User: The target is the Secretion system C-terminal sorting domain-containing protein.

Target sequence: MKHLYLILLFFISTMAFSQQKTSAGEIEGLSVYPNPVTNGKVFIKTKDNSPKKIMIFDVFGGSLLETTILGSELNLGNLDAGVYMIRIFEKDKVATRKLIVK

Starting binder sequence: DLKALDAIVRDTSGYIIVNSEDDDISERVFDVYMEIKSIVDEAFAESPEGTLTEEQLAALKTLLGQLNVIIEEFEEELAANQ

The predicted pose of the binder on its target:
Amino acid sequence: MKHLYLILLFFISTMAFSQQKTSAGEIEGLSVYPNPVTNGKVFIKTKDNSPKKIMIFDVFGGSLLETTILGSELNLGNLDAGVYMIRIFEKDKVATRKLIVK
Amino acid sequence: DLKALDAIVRDTSGYIIVNSEDDDISERVFDVYMEIKSIVDEAFAESPEGTLTEEQLAALKTLLGQLNVIIEEFEEELAANQ
């Protein structure tokens, strides 16, 4: 495992390293809490407070949940304890957050 | 081999997501991995051999460079934590 991504690092190390993504296109005021979540409920707040499409993935990119919320409350249902990635789509913007379920 | 590359990237990104204490690293590596996965999935949907177009190859090379930067950041995190 460690040797594999060291090989990847070496193989492409001749490419430009100074790639900075601007924060343009990020969802302003985004807050996802609580994290870790313990009671199957998470709140997703944004400055715009617009309808949000939510996608939850396992760490390997497998889609586990897709829903649209009109407010801030998201019910996780029966997700097992673990590490997940959540994508939040609001208007033309997208953000990714790490979510820990306990 | 495009399947082998996809598997290496998937396993590497998953490892970083689980083990990094820096959520920015985890979020960025996931985003880069998902774009790589999309290119790989598209290539196999268009060709059983997974032949990349010139545009797909150029995009993949850029994404691998971005992945390399994130891997370096994760390795620095590990070194700092010892």

Model: All structures here, and all verdicts on whether binding strengthens, weakens or holds, are computed rather than measured.

User: The binder's Ser20 makes a backbone hydrogen bond to the target's Lys98, and its Glu72 grazes the target's Leu9. Does editing serine 20 to glutamine and glutamate 72 to lysine weaken the hold?

Model: Yes, the predicted hold is far weaker. Gln20 keeps the bond, and Lys72 has no lasting contact. The binder's Asp23 gains Lys98, while its Phe30 leaves the target's Thr96. These small changes hardly explain the loss, and neither edit can be singled out.

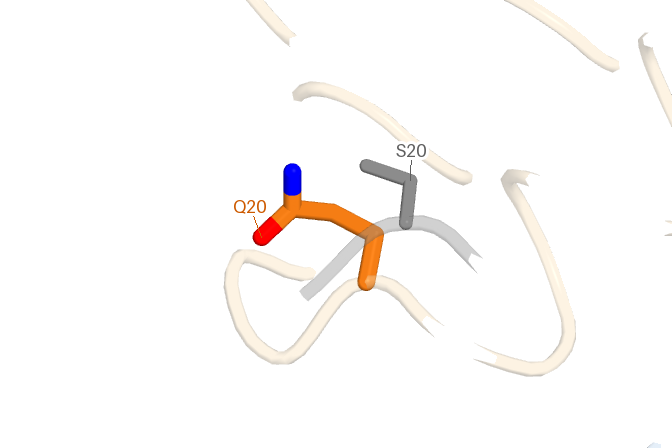
Serine 20 to glutamine, with no target residue near enough to draw; close-ups show old side chains gray, new ones orange and target residues blue. These views use one predicted model apiece and draw its polar contacts as dashes; the text goes by what most predictions agree on, which may be fewer bonds.

User: Gly14, in the first helix, only brushes the target's Val59 and Phe60. Describe the change in affinity from glycine 14 to alanine.

Model: Predicted affinity rises, and this variant becomes the parent. The pose shifts, and Ala14 rests against both residues, though Phe30 loses Thr96. The added methyl probably fills a small hydrophobic gap and may steady the helix.

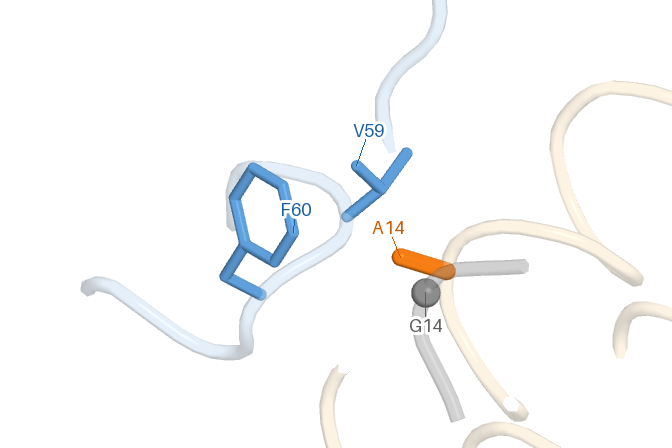
Glycine 14 to alanine, beside the target's Val59 and Phe60.

User: Ala14 sits against that pair, while Leu67 has no regular target contact. Gain, loss or no change from alanine 14 to tyrosine with leucine 67 to valine?

Model: A large predicted loss. Tyr14 touches the same pair and Val67 stays off the target, but the binder moves. Its Val18 loses Val59, and its Tyr33 loses both packing and a hydrogen bond with Phe60. The ring may be too bulky, although Val67 could also disturb the fold.

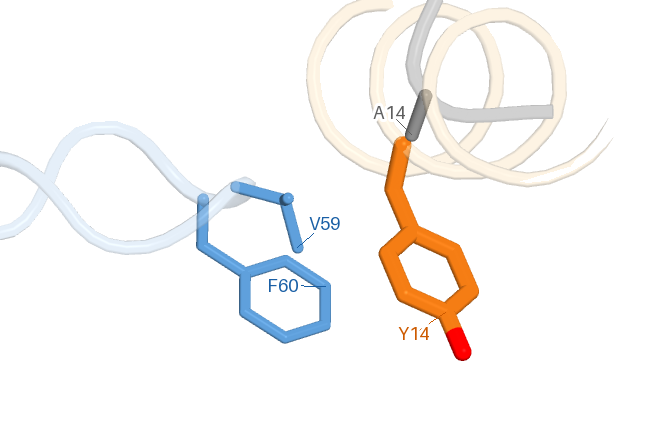
Alanine 14 to tyrosine, beside the target's Val59 and Phe60.

User: Ser26, in the second helix, touches and hydrogen-bonds to the target's Lys98. Could serine 26 to alanine tighten the hold?

Model: No, the modelled hold stays similar, so the parent stands. Ala26 only grazes the target's Met85 and Lys98, the pose shifts, and the binder's Asp23 loses a salt bridge to Lys98. The serine hydroxyl appears dispensable.

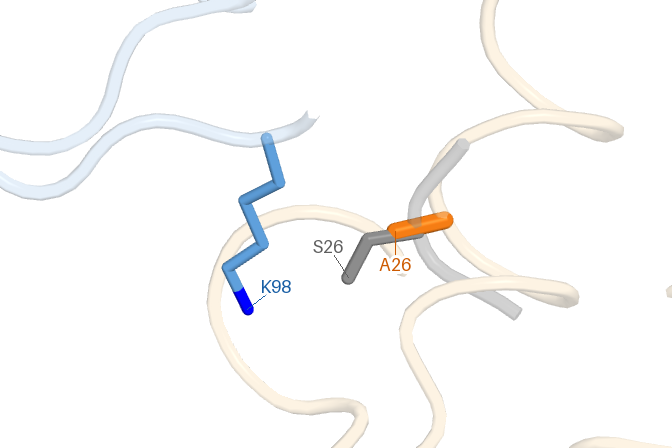
Serine 26 to alanine, near the target's Lys98.

User: Tyr15 lies against the target's Met1. Does tyrosine 15 to valine reduce the hold?

Model: No, the predicted hold is about the same. Val15 makes no lasting contact, suggesting that touching the target's N-terminus adds little.

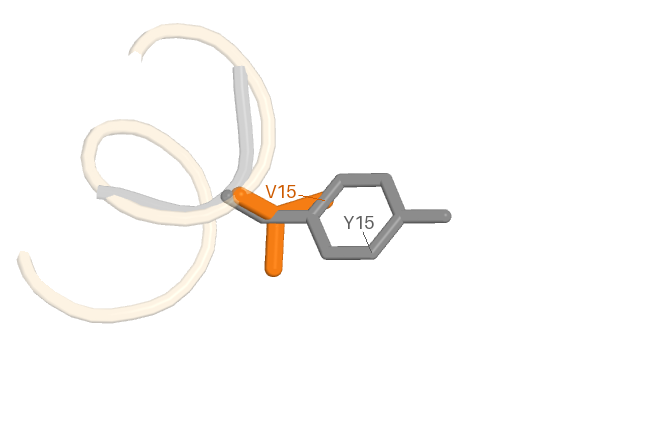
Tyrosine 15 to valine, with the old binder overlaid on the new pose.

User: In the third helix, Leu57 has no stable target contact and Glu75 just brushes the target's Tyr5. What do leucine 57 to arginine and glutamate 75 to arginine do to affinity?

Model: Predicted affinity rises, and both edits join Ala14 in the parent. The pose shifts, yet neither arginine settles on the target. Contacts don't explain the gain, and neither edit can take the credit alone.

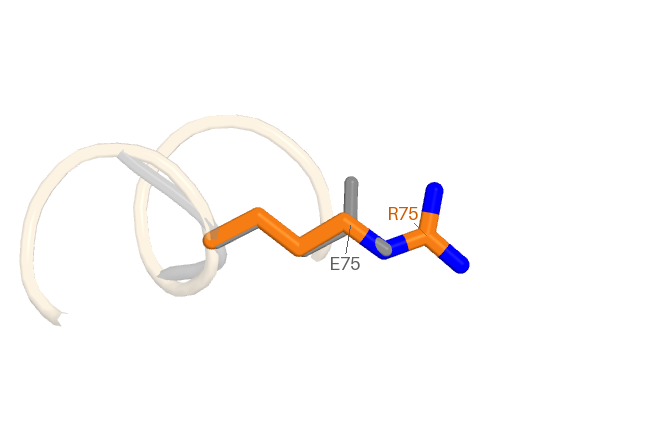
Glutamate 75 to arginine, with the old binder overlaid on the new pose.

User: Asp1 and Asp6 have no steady target partners. Gain, loss or no change from aspartate 1 to glycine with aspartate 6 to tyrosine?

Model: No real change is predicted. Neither new residue engages the target, which probably explains the tolerance, though the pose shifts and Phe30 slips off the target's Gly61.

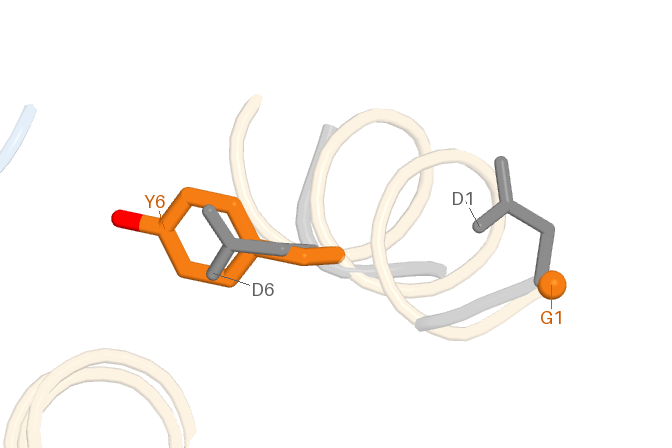
Aspartate 1 to glycine and aspartate 6 to tyrosine, with the old binder overlaid on the new pose.

User: Glu27 lies against the target's Thr96 and Arg97, and Phe30 against its Phe57, Gly61 and Met85. Could glutamate 27 to alanine with phenylalanine 30 to methionine tighten the hold?

Model: No, the computed hold is much looser. In a shifted pose, Ala27 only skims the target's Ala24 and Thr96. Met30 keeps Met85 but trades Phe57 and Gly61 for Thr96, Arg97 and Lys98. The binder's Lys37 reaches Gly61, and its Asp31 stops packing against Thr96. Flexible methionine may fill the hydrophobic patch less well than a flat ring, but the edits are not separated.

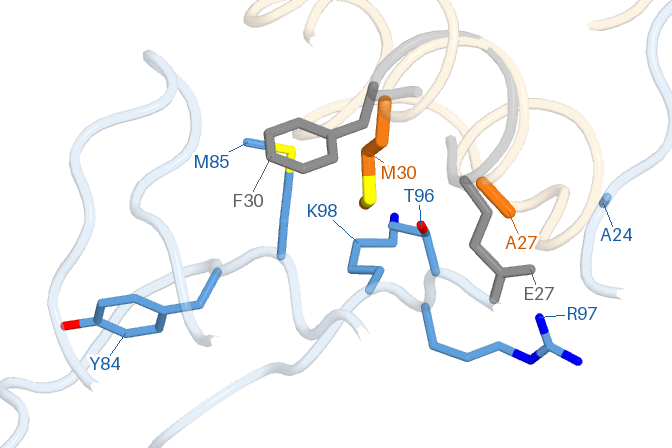
Phenylalanine 30 to methionine and glutamate 27 to alanine, near target residues including Met85, Thr96, Arg97 and Lys98.

User: The parent's Ser26 hydrogen-bonds to Lys98. Does serine 26 to tyrosine weaken the hold?

Model: Yes, the predicted hold drops sharply. Tyr26 lies against Met85, Arg97 and Lys98, but the binder's Val18, Glu27 and Asp31 lose packing with Val59, Arg97 and Thr96, respectively. Since alanine is tolerated, crowding is a likelier cause than the missing hydrogen bond.

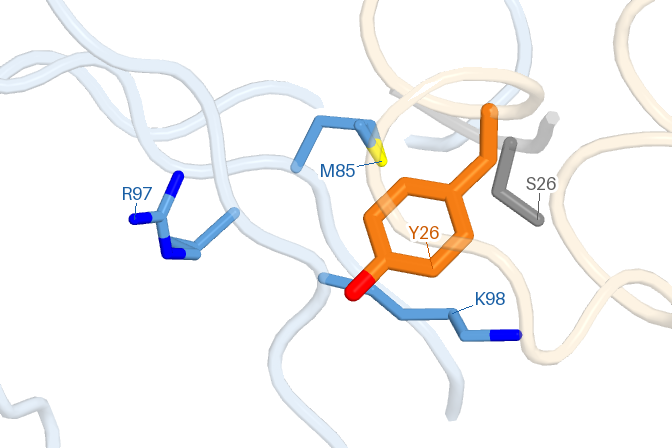
Serine 26 to tyrosine, beside the target's Met85, Arg97 and Lys98.

User: Asp6 has no lasting target contact. Describe the effect of aspartate 6 to tyrosine alone.

Model: Predicted affinity holds steady. Tyr6 finds no partner, and again the pose shifts and Phe30 loses Gly61. An aromatic ring seems to offer nothing here.

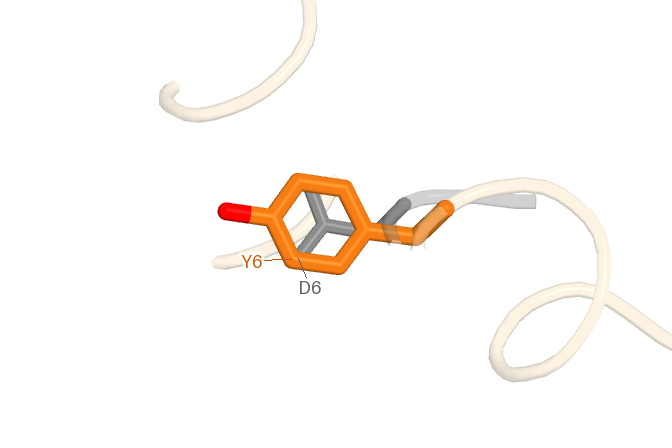
Aspartate 6 to tyrosine, with no target residue near enough to draw.

User: Leu78 and Ala79, near the binder's C-terminus, don't engage the target. Gain, loss or no change from leucine 78 to isoleucine with alanine 79 to lysine?

Model: Essentially no predicted change. Neither replacement makes steady contact, so this end probably matters little to the interface.

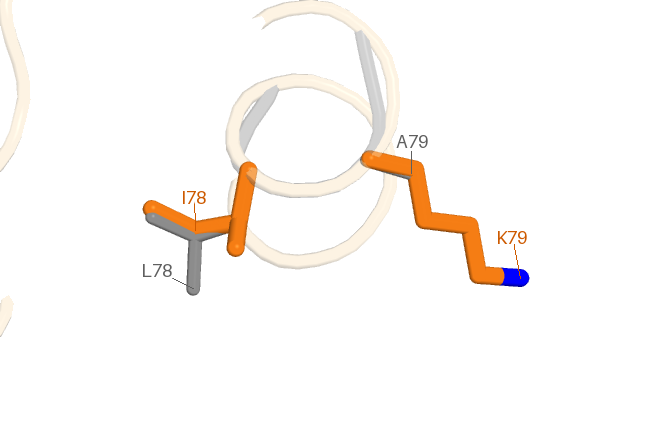
Leucine 78 to isoleucine and alanine 79 to lysine, with the old binder overlaid on the new pose.

User: Asp31 forms a salt bridge with the target's Arg87, and both touches and hydrogen-bonds to Thr96. Could aspartate 31 to tyrosine give a tighter hold?

Model: No, a far looser one is predicted. The pose shifts, and Tyr31 merely grazes Arg87. A large neutral ring apparently cannot replace a short carboxylate that pairs with arginine and accepts a hydrogen bond from threonine.

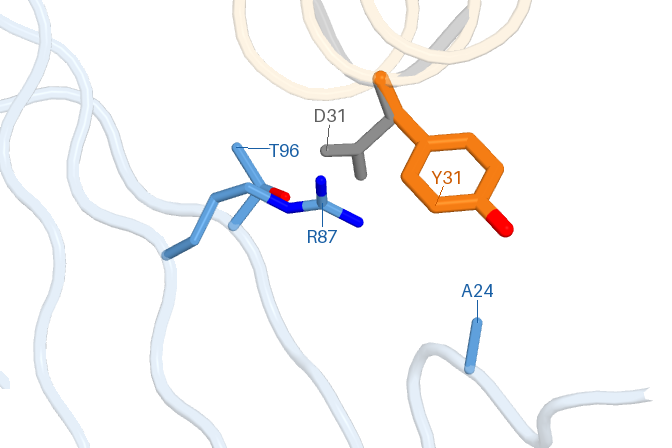
Aspartate 31 to tyrosine near the target's Ala24, Arg87 and Thr96, with the old binder overlaid on the new pose.

User: Asp11 brushes Phe60, and Met34 nestles against Phe57, Gly61 and Arg87. Does aspartate 11 to tryptophan with methionine 34 to isoleucine reduce the hold?

Model: Yes, the modelled hold is reduced. Trp11 lies against Phe60, but Ile34 loses Phe57 and hardly reaches Gly61 or Arg87. As the pose shifts, Phe30 gains Arg87 and Asp31 loses its packing with Thr96. Branched isoleucine may lack methionine's reach, though the tryptophan could contribute too.

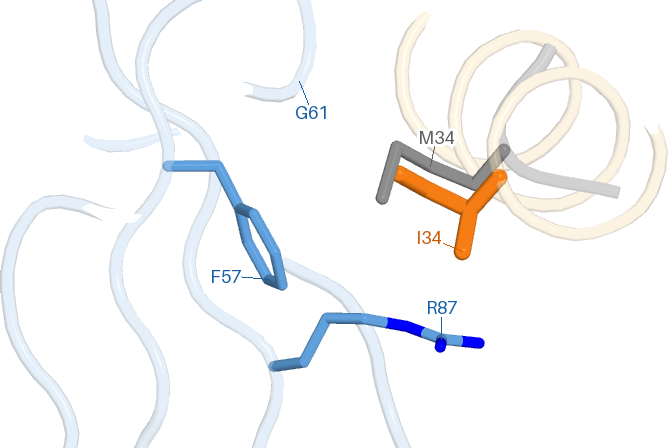
Methionine 34 to isoleucine, near the target's Phe57, Gly61 and Arg87.

User: Ile8 has no regular target contact in the parent. How does isoleucine 8 to lysine change affinity?

Model: Predicted affinity stays about level. Lys8 also stays clear of the target, which likely explains why a charge is tolerated.

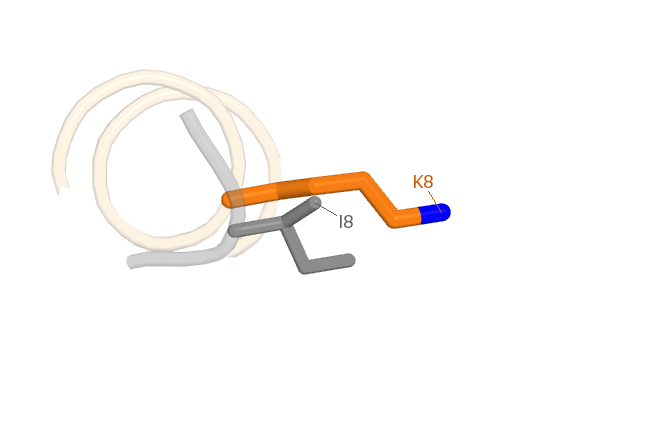
Isoleucine 8 to lysine, with no target residue near enough to draw.

User: Ala14 meets Val59 and Phe60, and Ser20 bonds through its backbone to Lys98. Gain, loss or no change from alanine 14 to serine with serine 20 to glutamine?

Model: A large predicted loss. Both positions keep those contacts, but the pose shifts and Met34 loses Gly61. A hydroxyl may suit the hydrophobic pair poorly. Gln20 is also suspect, since both variants carrying it fall sharply, but neither edit is isolated.

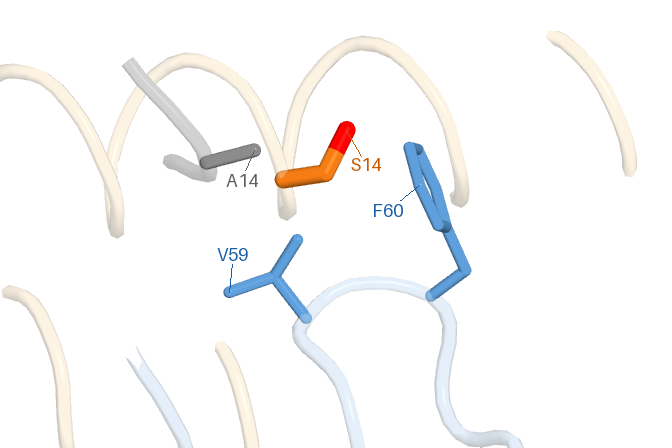
Alanine 14 to serine, beside the target's Val59 and Phe60.

User: Phe30 rests against Phe57, Gly61 and Met85. Could phenylalanine 30 to tyrosine tighten the hold?

Model: No, the predicted hold is far looser. No reliable pose emerges, so the new contacts are unknown. The added hydroxyl may lack room or a polar partner in this largely hydrophobic site.

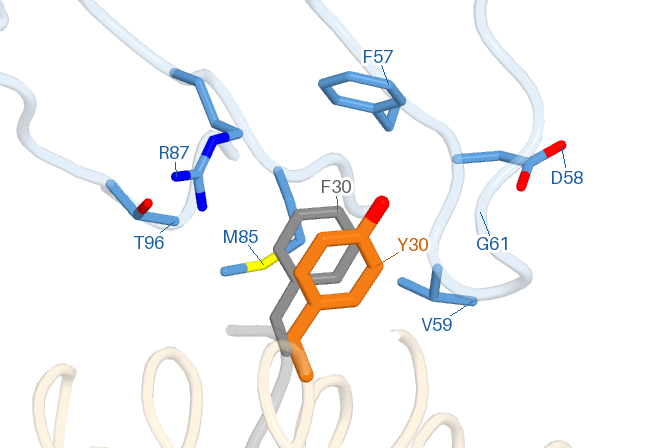
Phenylalanine 30 to tyrosine, among target residues including Phe57, Gly61, Met85 and Arg87.

User: Asp31 pairs with Arg87 and bonds to Thr96. Does aspartate 31 to histidine weaken the hold?

Model: Yes, the computed hold is much weaker. The binder moves, and His31 only brushes Arg87. Like tyrosine, histidine is larger and lacks the negative charge, so size, charge or both probably matter.

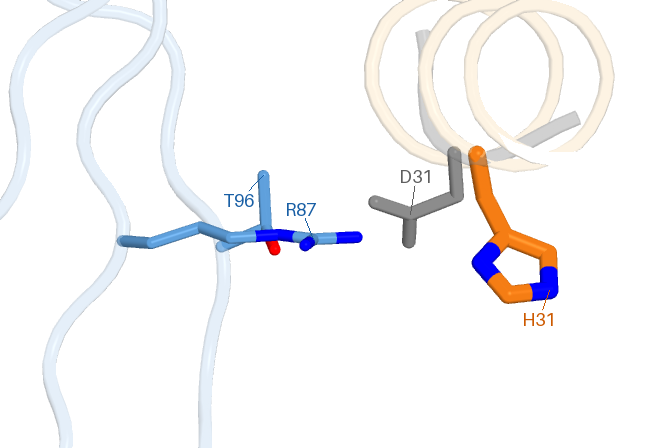
Aspartate 31 to histidine, near the target's Arg87 and Thr96.

User: Ile17 touches Val59 and Met85 and makes a backbone hydrogen bond to Lys98, while Glu27 lies against Thr96 and Arg97. Describe the effect of isoleucine 17 to threonine with glutamate 27 to alanine.

Model: Predicted affinity holds steady. Thr17, branched like isoleucine, keeps those contacts, and Ala27 retains only Thr96. The pose shifts, and Phe30 gains Val59. Tolerance of Ala27 here points to Met30 as the likelier cause of the earlier paired loss.

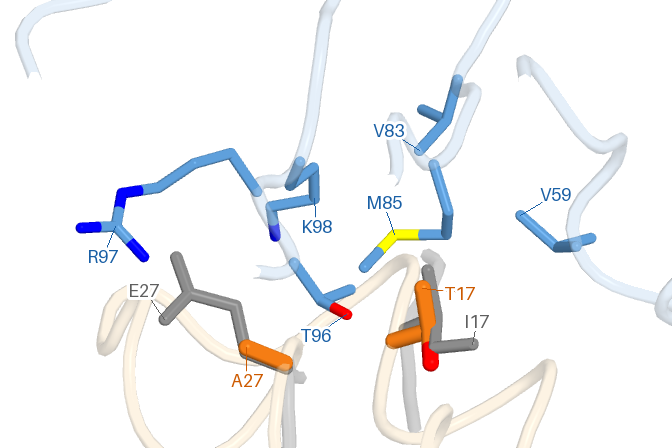
Isoleucine 17 to threonine and glutamate 27 to alanine, near target residues including Val59, Met85, Thr96 and Lys98.

User: Which design is best overall?

Model: The parent carrying glycine 14 to alanine, leucine 57 to arginine and glutamate 75 to arginine. It is predicted to bind far better than the starting design, with a confidently modelled interface.

Final sequence: DLKALDAIVRDTSAYIIVNSEDDDISERVFDVYMEIKSIVDEAFAESPEGTLTEEQRAALKTLLGQLNVIIEEFREELAANQ

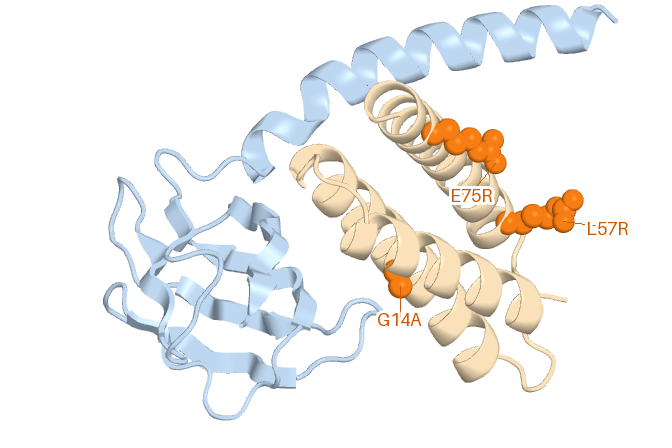
The final complex, with the target pale blue, the binder pale orange and side chains that differ from the start as orange spheres.

User: What does this target want from a binder?

Model: The predictions favor close hydrophobic packing on the target's Phe57, Val59, Phe60, Gly61 and Met85. On the binder, that means a small nonpolar alanine at 14, phenylalanine at 30 and probably methionine at 34, supported by Arg10, Ile17, Val18 and Tyr33. Beside that patch, they favor aspartate at 31 for the target's Arg87 and Thr96, and a small residue at 26. The backbones of binder residues 17 and 20 bond to the target's Lys98, and serine is the safer choice at 20. Arg57 and Arg75 help as a pair, for unclear reasons, while positions 6, 8 and 15 appear permissive.

The predictions argue against tyrosine at 26 or 30, tyrosine or histidine at 31 and, less certainly, bulk or polarity at 14, methionine at 30 and isoleucine at 34.